Scientist: The target is a DUF493 domain-containing protein from Crocinitomicaceae: MDSRFVKLNEQLEELEWPAVYYFKFIAPNEPKTIALVTALFNSDSDINMRPSRKGNYTSINIKEVMVSAAAVIEIYEEAAKIKGVISL

The starting antibody Fv, numbered sequentially along each chain, is: VH: EVQLVESGGGLVQPGGSLRLSCAASGYTIGSYAMNWVRQAPGKGLEWMGWIRTSIGKIIYADSVKGRFTFSLDTSKSTAYLQMNSLRAEDTAVYYCARQLKRTGLDYWGQGTLVTVSS VL: DIQMTQSPSSLSASVGDRVTITCKASQNINLFLAWYQQKPGKAPKALIYSALVLESGVPYRFSGSGSGTDFTLTISSLQPEDFATYYCQQYSSSPRTFGQGTKVEIK

Here is the predicted structure of the unmutated complex.
Amino acid sequence: MDSRFVKLNEQLEELEWPAVYYFKFIAPNEPKTIALVTALFNSDSDINMRPSRKGNYTSINIKEVMVSAAAVIEIYEEAAKIKGVISL
Amino acid sequence: EVQLVESGGGLVQPGGSLRLSCAASGYTIGSYAMNWVRQAPGKGLEWMGWIRTSIGKIIYADSVKGRFTFSLDTSKSTAYLQMNSLRAEDTAVYYCARQLKRTGLDYWGQGTLVTVSS
Amino acid sequence: DIQMTQSPSSLSASVGDRVTITCKASQNINLFLAWYQQKPGKAPKALIYSALVLESGVPYRFSGSGSGTDFTLTISSLQPEDFATYYCQQYSSSPRTFGQGTKVEIK
């Protein structure tokens, strides 16, 4: 596990799972980057995107049932590999 | 190597029933959506719905709702399509197809033909 | 339900030609569009997901573009094995829906 997520993982393990989890990312408004982010989630995910006022960035909001803290952390670890993507 | 193999197709009379199987190998079914898609002879593709048992969700297309039932047996790595009250317009090649993520259908079976005729 | 309309329904082309196929959605589907290739007697084969991402093993002569309602599949230099029927499919919402198909034939 990437060291930057250790504290978050500890907090998430205190919650009851499975649970609906809300992810928010800010990404460059580039089709390939957006595709890489949205492809991290399962077929049933509820995904809403909203471009910034100037259109340089987009927010990507995802609601998905997650089965564990480890599953949530895995999403953040994969998202961290995508250039320009910020997890909120 | 992901493989999907449909079986159980054949000739059936209108009003009859038939159960199709989709044997999966190379991944664990149930955690991801298994879709059913059919294609009438000489026609395009029609999505019929999907099942994902890990979250207890099944979605049916209106054309088959009430007559068809999806299920999984994870111990046999097999998805099932139970078809009841069959009609001539249900004549088609039936495919199962995997949807791993919020993506397209990346692996398809070879299809099995169902012919509904008297 | 989201309707997917492909254009053209069929086209004739020669080996080496650049081929474009369009797909229009009746409402915004963001980038949630896939492309499939189907040869006679065979199951469809996945080509592209998320409008532009090539599936593994798909030749680079295939590319996809578009977002929202208007999408394009391009084959930059048509090869003999590319004569097939092509389908788009939206997976933004249920029911998932396919375009009616575009048959690419030998000229």

Colleague: All structures and outcomes here are computed predictions, untested by experiment.

Scientist: Suppose VL F32V, S50Q and L52E are present. Does the antibody become a poorer binder?

Colleague: Yes, a far poorer one is predicted, so the starting design remains our reference. There, VL F32 lies against target T38, I47 and M49, VL S50 meets target A35, and VL L52 covers target P31 and K32. This candidate cannot be placed reliably. Lost hydrophobic packing is plausible, but no single swap can be blamed.

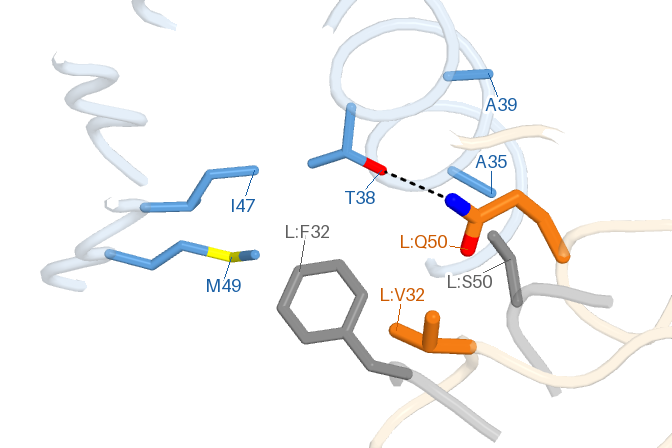
VL S50Q and F32V near target A35, T38, I47 and M49, with old side chains gray, new ones orange and target residues blue. Dashes in these pictures mark polar contacts in a single prediction; a bond that most other predictions lack is treated as absent in the text.

Scientist: Does the VH K101G candidate bind more tightly than the reference?

Colleague: No, predicted binding is much weaker, so we keep lysine. It rests against target L40 and F41, whereas glycine yields no dependable binding arrangement. Removing the side chain probably costs that packing and may also loosen CDR-H3.

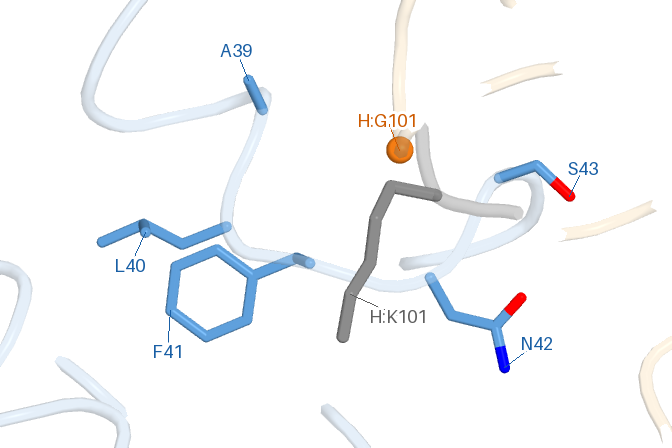
VH K101G beside target L40, F41 and N42.

Scientist: Should a candidate with VH Y32V, VH L100Q and VL F32Y bind worse?

Colleague: Yes, it is expected to be far worse, and we drop it. VH position 32 loses its faint touch on target N42, while VH position 100 keeps its own. The VL tyrosine only grazes target T38, I47 and M49, where phenylalanine packs, so its hydroxyl may suit this largely nonpolar patch poorly. VL N30 also loses target M49, though the swaps' effects cannot be separated.

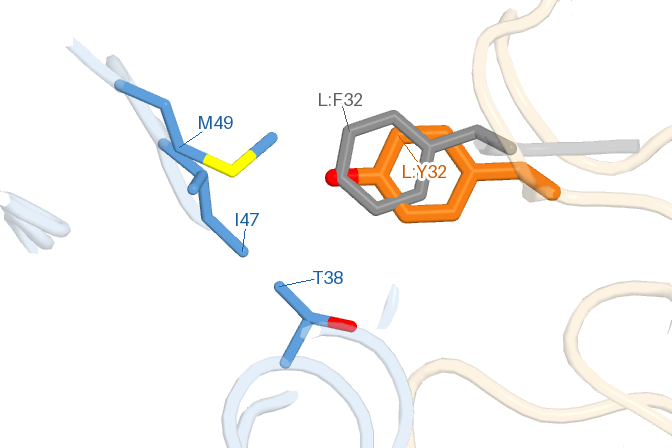
VL F32Y with target T38, I47 and M49.

Scientist: Suppose we have VH T53P, VH K101Y and VL F32Y. Is that a poorer binder?

Colleague: Yes, much poorer in the prediction, so the reference stands. VH T53 has no stable target contact, but proline could reshape its loop. The other swaps alter side chains that meet target L40 and F41 and the patch around target T38. With no trustworthy placement, the cause stays uncertain.

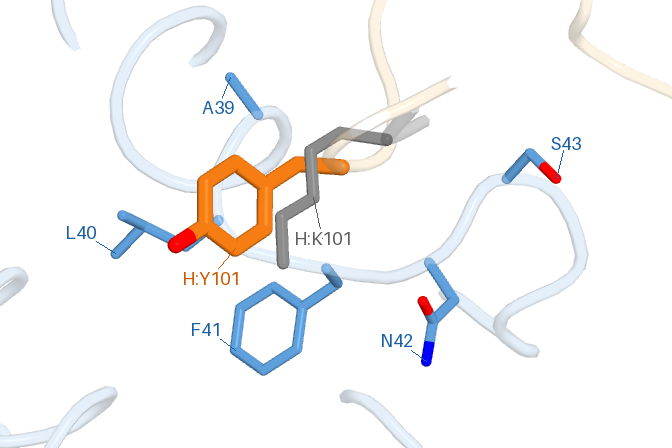
VH K101Y near target L40, F41 and N42.

Scientist: Do VH Y32F, VH R102Y and VL L52G tighten binding?

Colleague: No, computed binding is essentially unchanged, and none is kept. Tyrosine at VH 102 preserves the backbone hydrogen bond to target F41, trading arginine's hydrogen bonds with target S45 for packing against S45 and I47. VH F32 still brushes target N42, while VL G52 gives up target P31 and K32. Either these changes matter little or they offset each other.

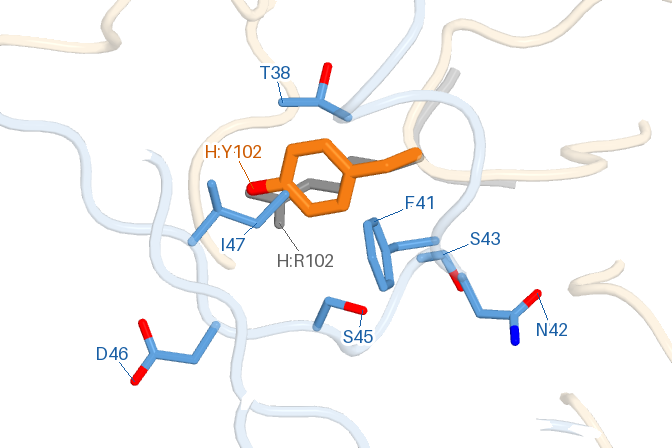
VH R102Y among target F41, S43, S45 and I47.

Scientist: In deciding what to keep, should we expect worse binding from VH W50H, K101L and R102N?

Colleague: Yes, the prediction is far worse, so we keep none. In the reference, VH W50 leans on target D44, while VH K101 and R102 hold the stretch from target L40 to S45. The candidate has no reliable placement; perhaps its smaller side chains cannot hold that loop.

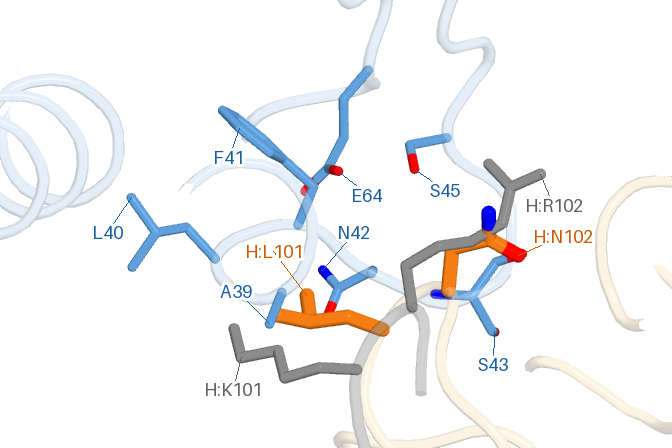
VH R102N and K101L, laid onto the earlier design's pose, near target L40, F41, S43 and S45.

Scientist: Suppose VL N30R, S92N and S94N are present. Does binding suffer?

Colleague: No, it is predicted to improve, and this becomes the reference. VL R30 retains asparagine's contact with target M49 and adds a hydrogen bond to the backbone of target I47. VL positions 92 and 94 make no lasting contact before or after. Arginine's reach is a plausible explanation, although the three swaps share the result.

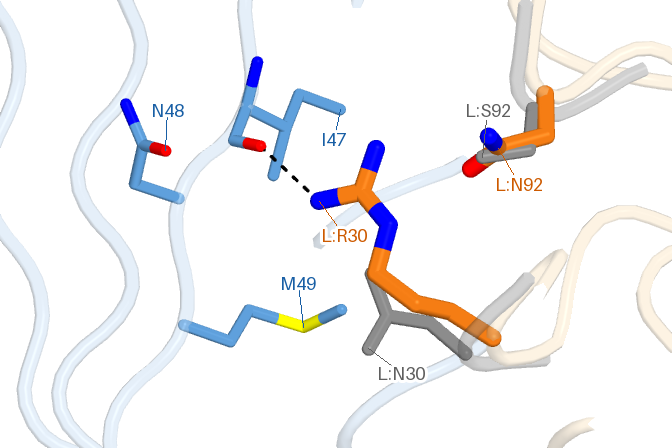
VL N30R and S92N with target I47, N48 and M49.

Scientist: Does a candidate with VL R30Y, F32Y and S50N bind more tightly than this new reference?

Colleague: No, modelled binding is far weaker, so it is discarded. The swaps remove the arginine bonded to target I47 and change the residues facing target T38 and A35. No convincing complex emerges to show which matters most.

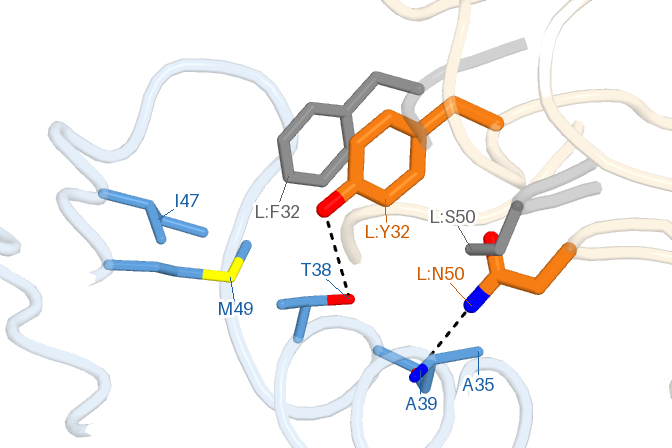
VL S50N and F32Y near target A35, T38, I47 and M49.

Scientist: Should VH R102Y with VL L31M and L52I bind worse?

Colleague: No, it is predicted to bind about as well as the reference, which stays. The tyrosine again keeps the backbone bond to target F41. VL M31 retains target I34 and exchanges A35 for T38 and M49, while VL I52 covers target P31 and K32 as leucine does. VH K57 loses a salt bridge to target D44, possibly cancelling any gain.

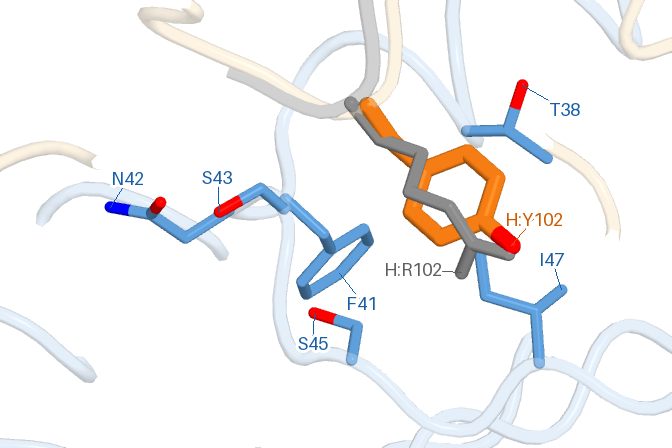
VH R102Y beside target F41, S43, S45 and I47.

Scientist: Suppose VL S50N is the only swap. Is the binder poorer?

Colleague: Yes, poorer by prediction, so serine stays. Asparagine keeps the contact with target A35 and adds hydrogen bonds to its backbone and to target T38. However, VH K57 loses its packing and salt bridge with target D44. Fitting the larger side chain against this helix may cost more elsewhere than it gains locally.

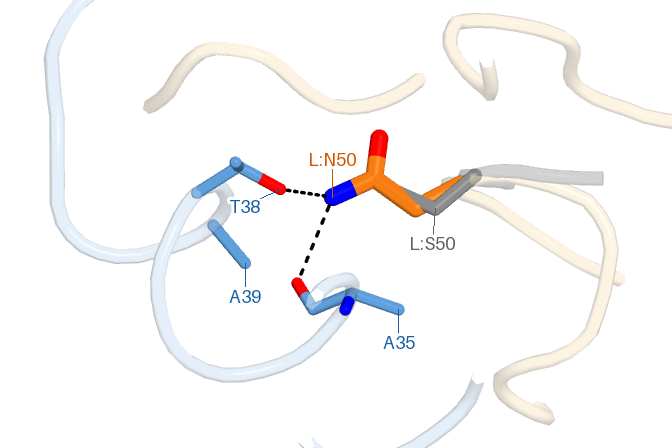
VL S50N with target A35, T38 and A39.

Scientist: Does the VH A33D candidate bind more tightly?

Colleague: Yes, predicted binding is tighter, making it the reference. Alanine hardly reaches target S43, whereas aspartate forms a hydrogen bond with it. VH K101 also gains one to target N42. Better pairing with this polar loop seems to outweigh the packing lost by VH I55, K57 and Q99.

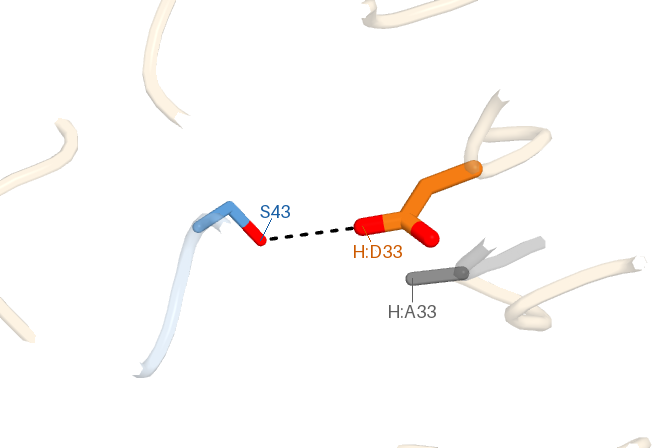
VH A33D next to target S43.

Scientist: Should we expect VL L31I to bind worse than that?

Colleague: No, about the same is expected, and we retain leucine. Both isomers sit against target I34 and A35, suggesting this helical patch accepts either hydrophobic shape. Elsewhere, VL F32 picks up target M49, and VH K101 loses its bond to target N42.

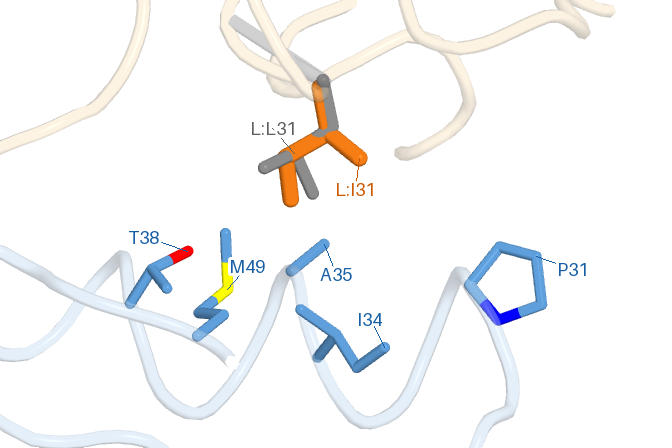
VL L31I near target I34, A35 and T38.

Scientist: Suppose VH I55L is present. Does that make a poorer binder?

Colleague: No, it is modelled as about equally good, so the reference holds. Isoleucine has no consistent contact in the reference, while leucine reaches target P18 and V65. The bond from VH K101 to target N42 disappears, and the extra packing brings no clear net benefit.

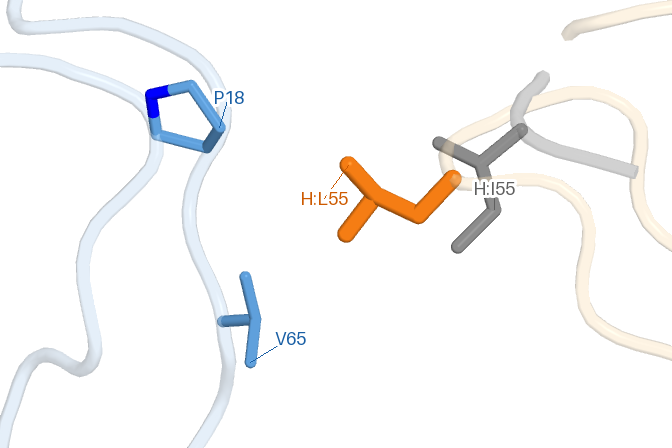
VH I55L beside target P18 and V65, with the old binder laid onto the new pose.

Scientist: Do VH S54D, VH I55L and VL A51S together bind more tightly?

Colleague: Yes, computed binding is tighter, and all three enter the reference. None of the old residues has a persistent contact. Now VH D54 meets target V67, and VH L55 nestles against target P18, V65 and V67; VL S51 still makes no steady contact.

VH R52 gains a salt bridge to target E64 and a hydrogen bond to the V65 backbone. VH W50 gains a bond to target S43, while VH D33 and VL R96 lose their earlier bonds there and VH K101 loses its bond to target N42. Since leucine alone is neutral, the benefit probably needs at least one companion swap.

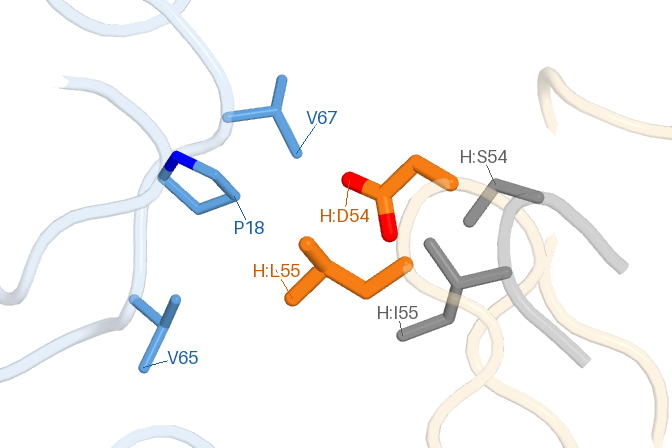
VH I55L and S54D with target P18, V65 and V67.

Scientist: Should the VL Y91Q candidate bind worse?

Colleague: No, the prediction is about the same, so tyrosine stays. Either residue only skims target S43. VH R102 gains a hydrogen bond to the target N42 backbone and VL R96 packs against target S43, while VH T103 loses target A39.

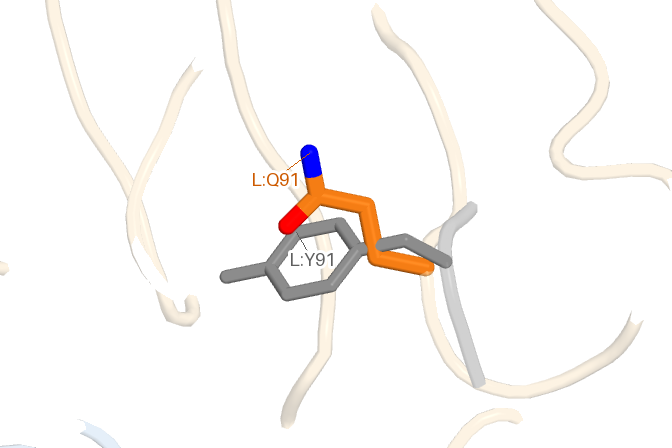
VL Y91Q, with no target residue close enough to draw.

Scientist: Which design is best overall?

Colleague: The one carrying VH A33D, S54D and I55L with VL N30R, A51S, S92N and S94N. Its interface is confidently modelled, and it is predicted to bind far better than the start: VH: EVQLVESGGGLVQPGGSLRLSCAASGYTIGSYDMNWVRQAPGKGLEWMGWIRTDLGKIIYADSVKGRFTFSLDTSKSTAYLQMNSLRAEDTAVYYCARQLKRTGLDYWGQGTLVTVSS VL: DIQMTQSPSSLSASVGDRVTITCKASQNIRLFLAWYQQKPGKAPKALIYSSLVLESGVPYRFSGSGSGTDFTLTISSLQPEDFATYYCQQYNSNPRTFGQGTKVEIK

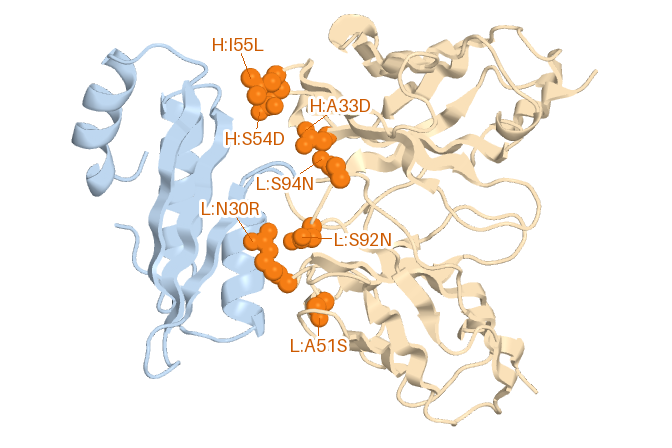
The whole final complex, with the target pale blue, the binder pale orange and side chains that differ from the start as orange spheres.

Scientist: So what does this target want from a binder?

Colleague: The predictions favor polar partners for the target loop from F41 to S45. In the best design, VH D33 bonds to target N42, VH W50 and VL R96 bond to target S43, and VH K57 pairs with target D44. VH 102 supplies a backbone bond, with arginine or tyrosine tolerated in the combinations tried, and VH 101 is best left as lysine.

Around that loop, they favor hydrophobic side chains at VL 31 and 32 against the target helix, small serine at VL 50, and arginine at VL 30 reaching the target strand's backbone. VH D54 and L55 meet the patch around target V67, with VH R52 pairing with target E64.

They disfavor glycine at VH 101 and asparagine at VL 50. Every candidate replacing VL F32 also fares far worse, though always with other swaps. Added contacts alone do not ensure better predicted binding.